Scientist: The surface this binder covers is mostly strands, with aromatic side chains among many acidic ones, plus some loops and a short helical stretch. It belongs to an (S)-ureidoglycine aminohydrolase cupin domain-containing protein from Gammaproteobacteria.

The target sequence, possibly a single domain, is: MGAKLLRISEGKGERDAGPVAPEKLLAGQPQQLTEHFFTNAKENFFCGIWSSDEGKWTLTYSEDEFCYIIDGEAVITDADGHSERVVAGDAFCIPAGFEGTWETVGTVKKFYAIYEE

The starting minibinder, of 91 residues, is: MSVEERFAEKLREQADQSENPYIMLMRQRFREFREFYREHGEEFRDDYEVYDEFIEKVAKRVPKSKKSQKYFNMFRDFLRENLEEDVESVR

The two are predicted to dock like this:
Amino acid sequence: MGAKLLRISEGKGERDAGPVAPEKLLAGQPQQLTEHFFTNAKENFFCGIWSSDEGKWTLTYSEDEFCYIIDGEAVITDADGHSERVVAGDAFCIPAGFEGTWETVGTVKKFYAIYEE
Amino acid sequence: MSVEERFAEKLREQADQSENPYIMLMRQRFREFREFYREHGEEFRDDYEVYDEFIEKVAKRVPKSKKSQKYFNMFRDFLRENLEEDVESVR
């Protein structure tokens, strides 16, 4: 049986919700929601939808992540203090080794694809 | 709180959002273990033999990356430490 196309359709994924990690938190009491759709056979490539409400926290990535902002606003700041504001329609990657912060302004929702060797 | 839920809470204490799929994968492995136990539990002498067989099967699939191995080892150890409680929820 051949592989089938999997659509990523809001409301049809496996949902997991909770707070942002307390040890990484810098501001607010953000809640996040992961709506997961795809895990490959090797379990090192993941796709879905993620959202959060307002807050700011540290990032320390060992994965490569592709992001496409569906709605809302965030500010991502790197270790050198350079910030990028992202809004609906923006696409970017957070590469492995990235250290910095994520700030959700109001709310944000994104498609993600995450890979780790 | 279930064994699975306690494990997920433990992982969330330090995770970046990029790790959320890993946490969800670990939760799925608890569900896979319960299905495996329902299907094969009576084929083995005791619950720990069922656990050993399941863990061996999962270990063959786990990527060799540091993070994948870390989460697998945590899952393996936590399930083992709480095995009697976890299988009791199946009955």

Colleague: All the structures and outcomes here are computed predictions about the interface, not measurements. Each trial makes substitutions in the running best binder and is compared with it.

Scientist: What do R12L in helix 1 and S18R in helix 2 do?

Colleague: The variant ranks far lower. Binder R12 originally forms a salt bridge with target D16, while S18 rests against target Y61 and hydrogen-bonds to target E63. Leucine cannot keep that bridge, and arginine may crowd serine's space, but the variant cannot be placed reliably, and neither substitution can be singled out.

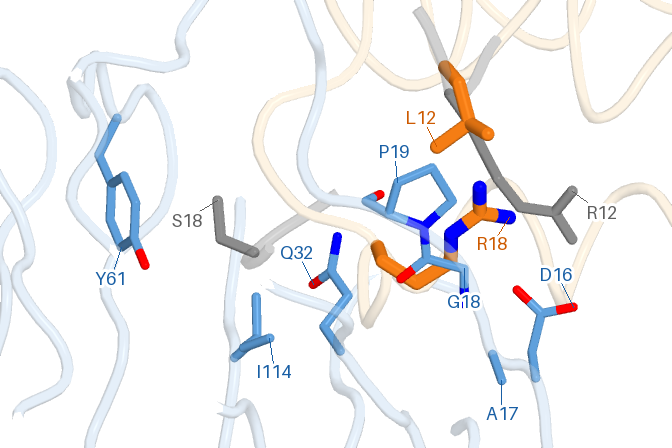
R12L and S18R laid onto the earlier pose, with old side chains gray, new ones orange and target residues, including D16 and Y61, blue. Only one of the repeated predictions is pictured each time, with dashes for its possible hydrogen bonds; a bond that most other predictions lack is treated as absent in the text.

Scientist: How about Q17H, in helix 2?

Colleague: It is a poorer predicted binder. Glutamine lies against target W50 and W57, hydrogen-bonding to the latter, whereas histidine turns to target Y61 and E63. The neighboring binder D16 loses its salt bridge to target K24 and its bond to the backbone of target T60, which may be the cost.

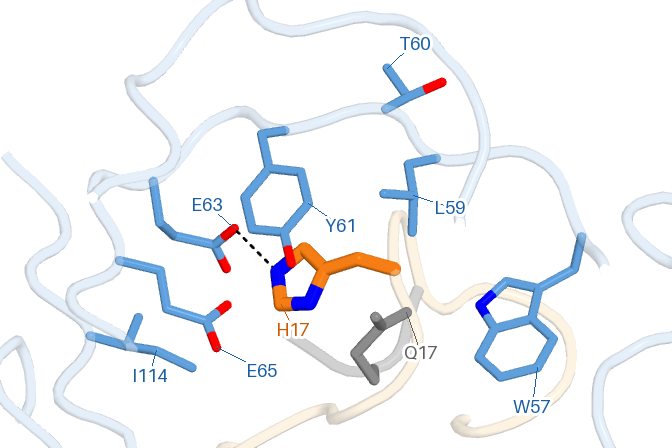
Q17H with target W57, Y61 and E63.

Scientist: And Y22V, further along that helix?

Colleague: The predicted effect is strongly negative. Tyrosine contacts target F46 and E63 and hydrogen-bonds to target E116. Valine is probably too short to span them and has no hydroxyl, though there is no dependable pose to confirm this.

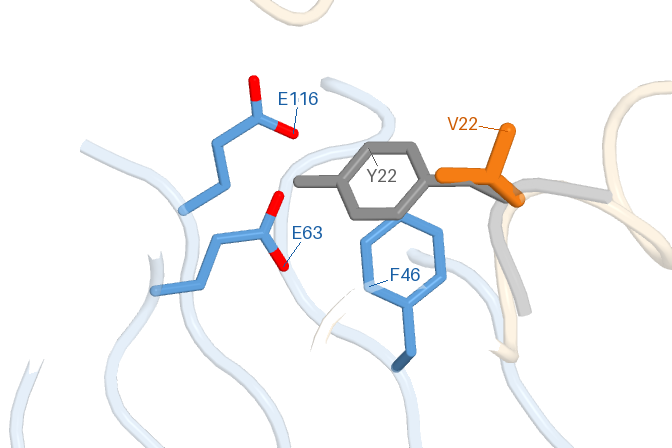
Y22V with target F46, E63 and E116.

Scientist: What happens with Q17F?

Colleague: It ranks lower. Phenylalanine keeps target W50 and W57 as neighbors and adds target L59, Y61, W102 and K110, but gives up glutamine's hydrogen bond. Broader contact may not compensate for a rigid ring in a partly polar site.

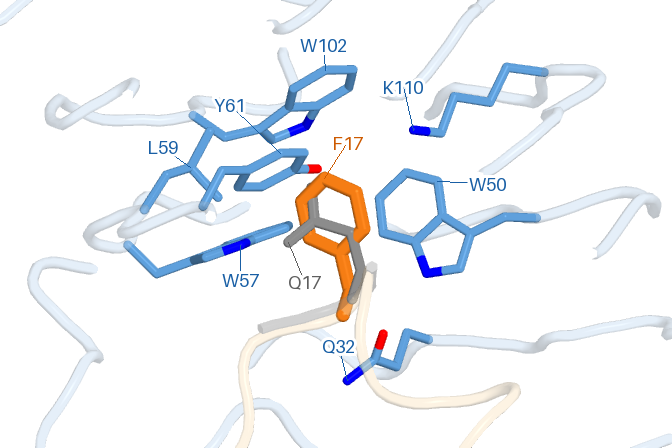
Q17F with target W50, W57, W102 and K110.

Scientist: What about Q14I in helix 1 with R31K in helix 2?

Colleague: Together they are predicted to be harmful. Binder position 14 only grazes the target either way, and lysine keeps arginine's salt bridge with target E14. Packing against target Y61, W57 and H36 is lost elsewhere, but the contacts don't reveal which substitution is responsible.

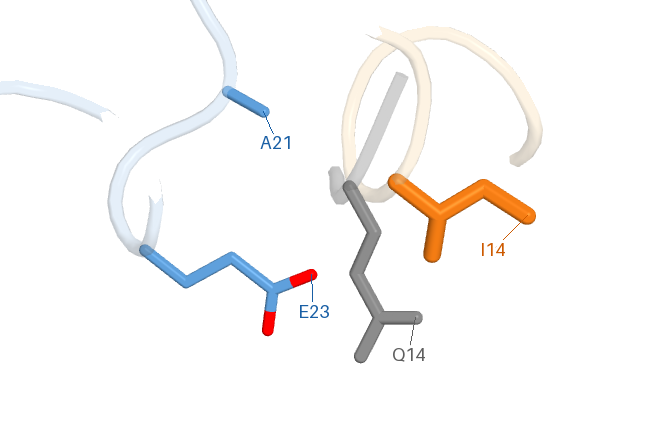
Q14I with target A21 and E23.

Scientist: How do M24I in helix 2 and D86V in helix 4 fare?

Colleague: This design ranks higher and becomes the running best, carrying both forward. Like methionine, isoleucine lies over target E14, D16 and H36, but it trades target T34 for R15. Binder D16 and Q17 gain packing with target T60 and L59 respectively, while a few other contacts lapse. Binder position 86 has no consistent partner, so M24I is the likelier cause, although it is not isolated.

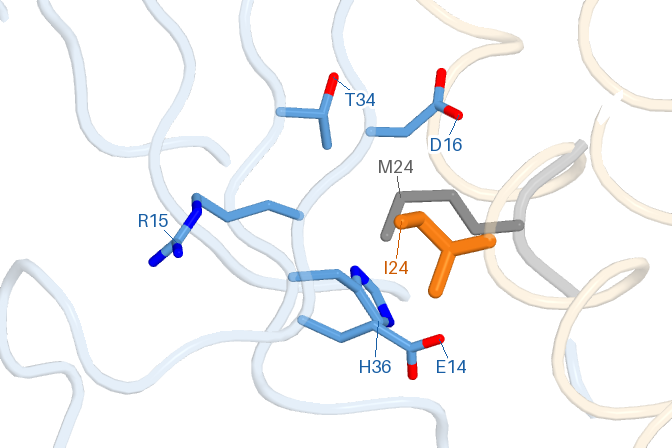
M24I with target E14, R15, D16, T34 and H36.

Scientist: What comes of R12P together with K67R in helix 4?

Colleague: That makes a much poorer predicted binder, with no trustworthy placement. In the running best, R12 pairs with target D16 and bonds to the backbone of target A17, while K67 engages target S62 and E63. Proline removes a charge and may distort helix 1, but K67R could contribute too.

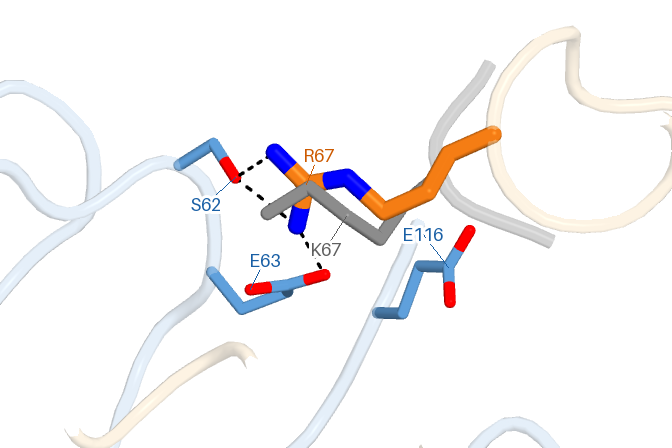
K67R with target S62, E63 and E116.

Scientist: And S18M with I23R, both in helix 2?

Colleague: They rank far lower. Binder position 18 leaves target Y61 and E63 for target W50, W57, L59 and W102. Where I23 only brushed target D16, arginine forms a salt bridge, but binder R12 loses its own bridge there, and binder D16 loses target K24. The new contacts seem to come with a shifted pose that sacrifices established ones.

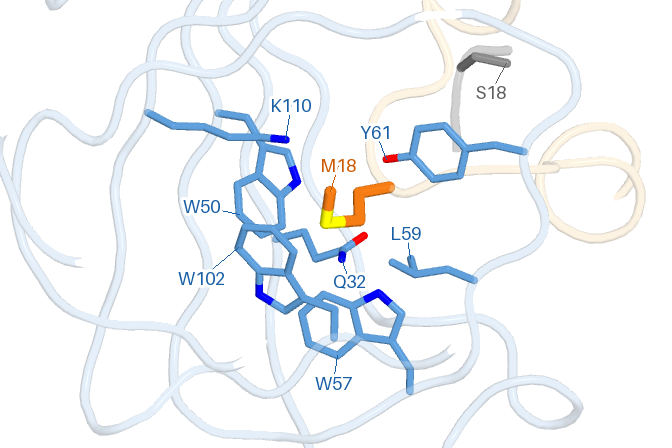
S18M, with the old binder laid onto the new pose, beside target W50, W57, L59 and W102.

Scientist: What does R12D do alone?

Colleague: It is predicted to be very harmful. Arginine's salt bridge to target D16 and backbone bond to target A17 disappear, and a negative charge now sits close to that target aspartate. Replacing attraction with repulsion is the likely explanation.

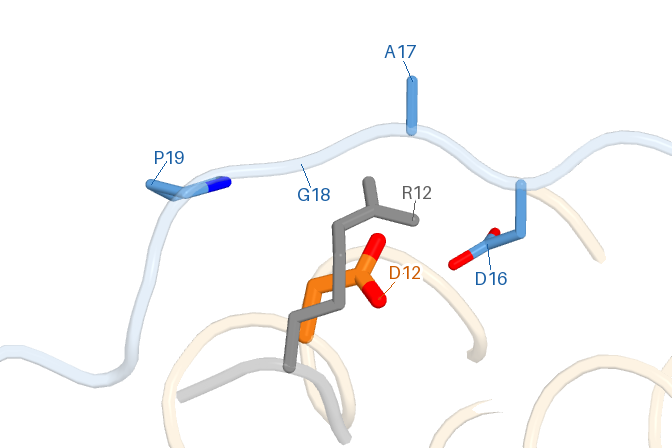
R12D with target D16, A17 and G18.

Scientist: How does N20L, in helix 2, turn out?

Colleague: The predicted effect is positive, and L20 joins the running best. Asparagine hydrogen-bonds to target Q32 and touches target T34, whereas leucine simply leans against Q32. The contacts alone hardly explain the gain. Leucine may help because it favors a helix and is easier to bury than an amide.

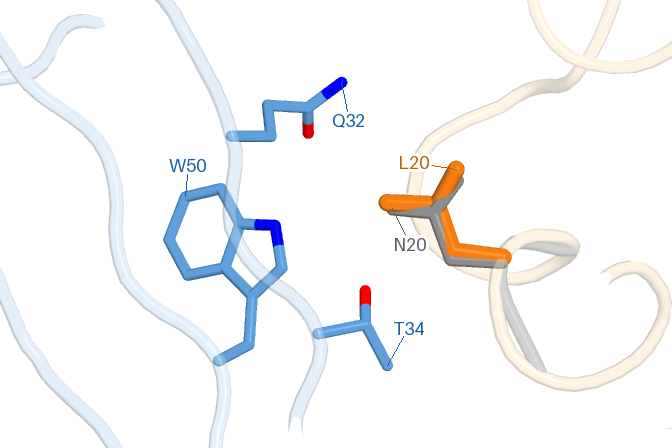
N20L with target Q32, T34 and W50.

Scientist: What about A15W, in the loop before helix 2, with L20H?

Colleague: The pair ranks far lower. Alanine scarcely reaches the target, while tryptophan meets target G18. Histidine leaves target Q32 for target T34, W50 and Y112, hydrogen-bonding to T34. Meanwhile binder R12 loses its packing against target A17 and G18. Tryptophan may displace that arginine, or burying histidine may be costly.

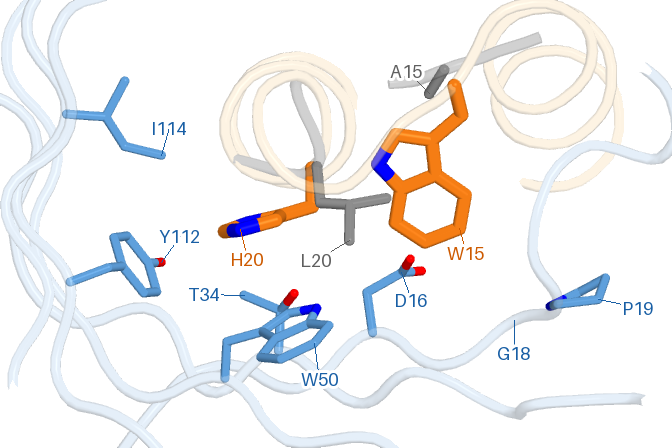
A15W and L20H with target G18, T34, W50 and Y112.

Scientist: And Q14I paired with F78Y in helix 4?

Colleague: They are predicted to be harmless, but bring no gain and are not kept. Binder position 14 still only skims target A21 and K24, and position 78 has no lasting contact with either ring. This hints that R31K was the trouble in the earlier pairing, though the background has since changed.

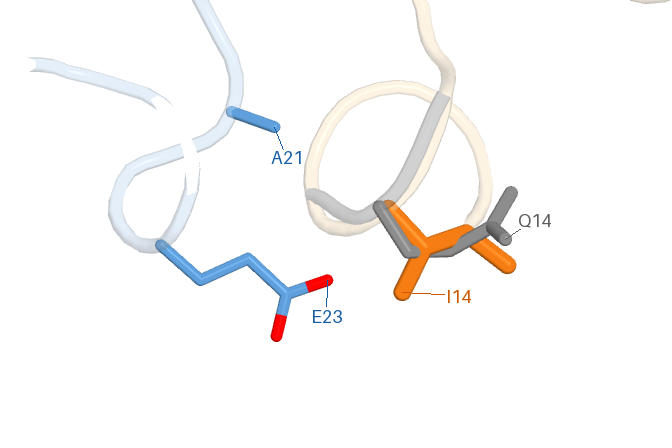
Q14I with target A21 and E23.

Scientist: What does E84P do in helix 4?

Colleague: The ranking is essentially unchanged. Neither residue holds onto the target. Proline often disrupts helices, but this one lies near the binder's end, where a disturbance may not reach the interface.

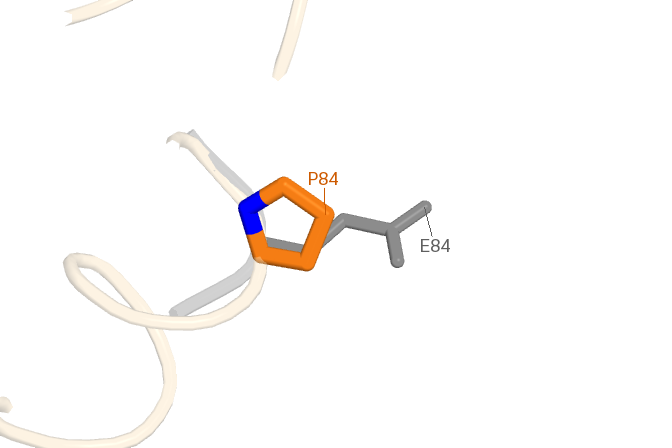
E84P, with no target residue close enough to draw.

Scientist: And F78Y by itself?

Colleague: Its predicted effect is neutral. Neither ring makes steady contact with the target, so the added hydroxyl apparently has nothing to offer the interface.

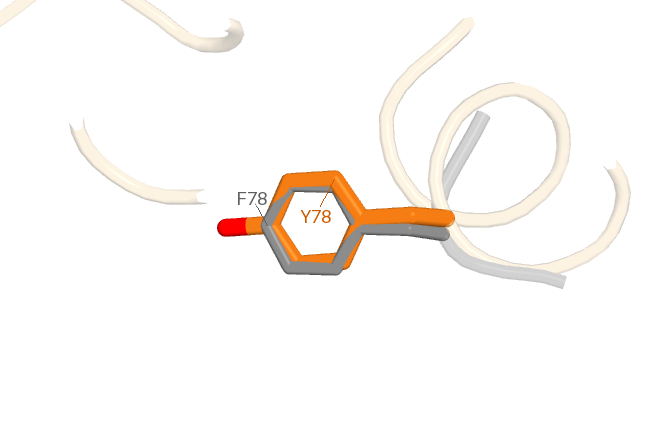
F78Y, with no target residue near enough to show.

Scientist: How does Q17E compare?

Colleague: It is a poorer predicted binder. In the running best, glutamine sits against target W50 and L59 and hydrogen-bonds to target K110. Glutamate turns that bond into a salt bridge, but loses the L59 contact and lies near target E65. Repulsion and the cost of burying a charge probably outweigh the new bridge.

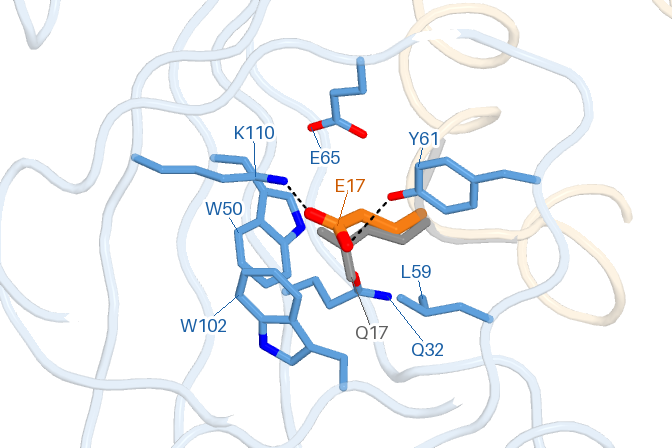
Q17E with target W50, L59, E65 and K110.

Scientist: What about L83V, in helix 4?

Colleague: It ranks about level, so the running best stands. Neither leucine nor the smaller valine consistently meets the target, which may be why the difference matters so little.

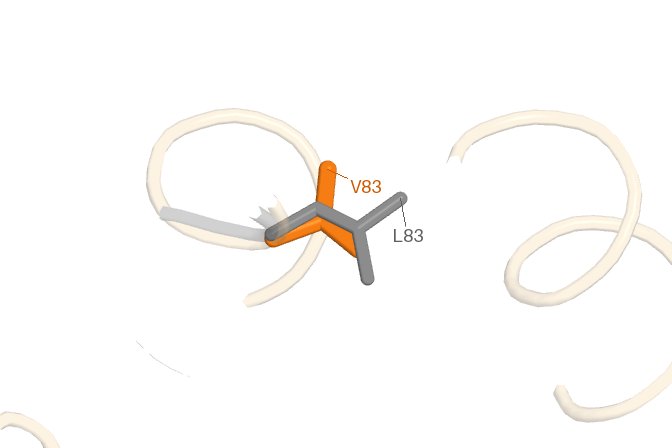
L83V, with no target residue within drawing range.

Scientist: What follows from I24F and R29Y, both in helix 2?

Colleague: They give a better predicted binder, and both enter the running best. Phenylalanine keeps isoleucine's contacts with target E14, R15, D16 and H36 and adds target T34. Tyrosine replaces arginine's salt bridge to target E43 with a hydrogen bond and packing. Binder R27 gains a bond to the backbone of target R15, although hydrogen bonds to target E14, S62 and E116 are lost elsewhere. The rings may cover this surface more fully, but neither can take the credit alone.

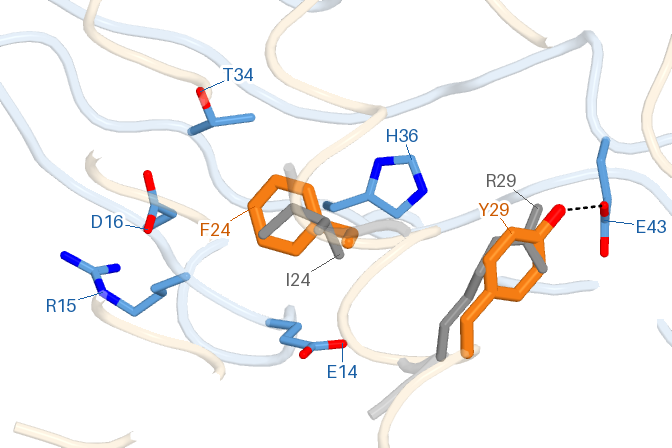
I24F and R29Y with target E14, R15, D16, T34, H36 and E43.

Scientist: How does Q17M do?

Colleague: It is predicted to be harmless, without improving on glutamine, which stays. Methionine loses the hydrogen bond to target K110 but still touches it, and adds target W57 and W102 to W50 and L59. Extra packing may balance the lost bond. A flexible, uncharged chain seems to suit this site better than a ring or an acid.

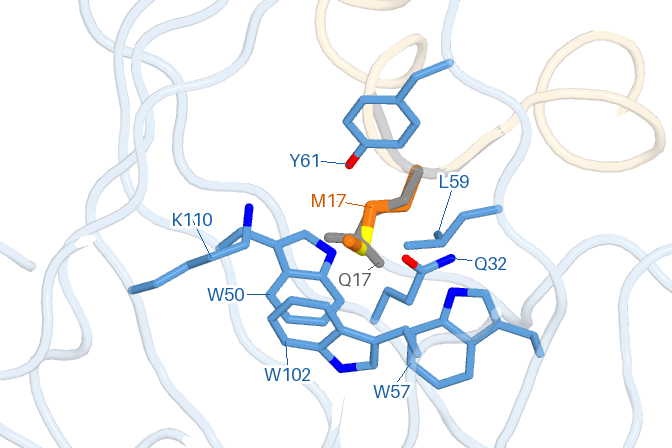
Q17M with target W50, W57, L59, W102 and K110.

Scientist: And P21V with L25R, in helix 2?

Colleague: Their predicted effect is negative. Valine meets the same target residues as proline: F46, Y112 and I114. Arginine keeps leucine's contact with target E43, bonds to its backbone and forms salt bridges with target E43 and E116. Binder R61 and K67 lose packing against those acids, so arginine may compete with them, or proline's shape may matter. The contacts don't settle it.

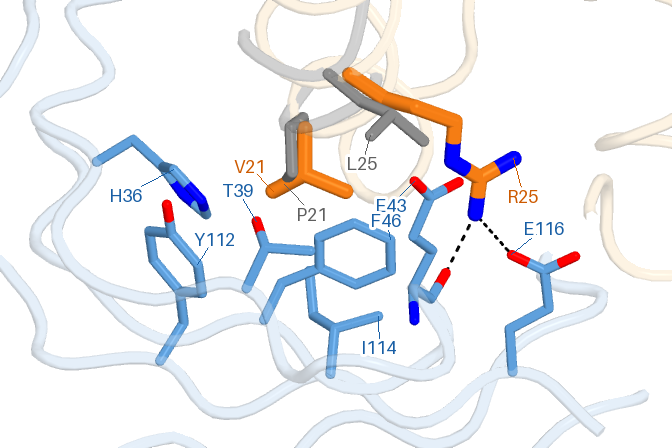
P21V and L25R with target E43, F46, Y112, I114 and E116.

Scientist: Which design is best overall, then?

Colleague: The one carrying N20L, M24F (by way of isoleucine), R29Y and D86V. It ranks far higher than the start, and its interface is predicted with confidence.

Its sequence is: MSVEERFAEKLREQADQSELPYIFLMRQYFREFREFYREHGEEFRDDYEVYDEFIEKVAKRVPKSKKSQKYFNMFRDFLRENLEEVVESVR

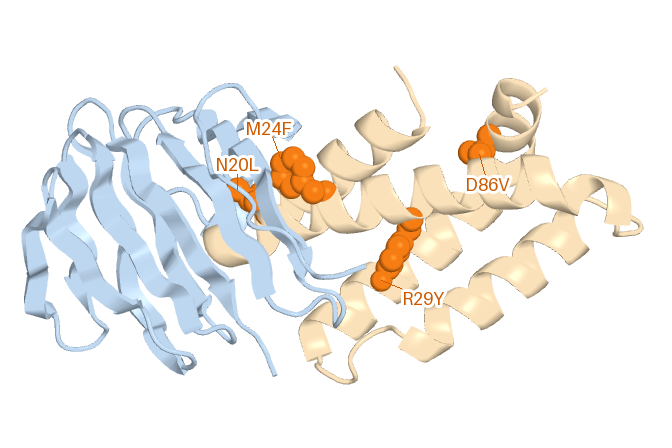
The whole final complex, with the target pale blue, the binder pale orange and side chains that differ from the start as orange spheres.

Scientist: So what does this target want from a binder?

Colleague: The predictions favor an interface carried by helix 2, with nonpolar and aromatic side chains laid across the target. That means binder L20 against target Q32, F24 over target E14 to D16, T34 and H36, and Y29 at target E43, the last two supported only as a pair. They also favor keeping binder Y22 beside target F46 and E116 and, less certainly, a small S18 and the P21 and L25 combination. Binder position 17 does best with flexible, uncharged glutamine or methionine near target W50 and K110.

Around that core, they favor complementary charges, most clearly binder R12 against target D16. The best design also pairs binder R27 and R31 with target E14, binder R61 with target E43, and binder D16 with target K24. They argue against acids at binder positions 12 and 17, rings at 17, shrinking Y22 to valine, and larger side chains that gain contacts while dislodging existing ones. Substitutions at helix 4 positions that don't meet the target are expected to offer little on their own.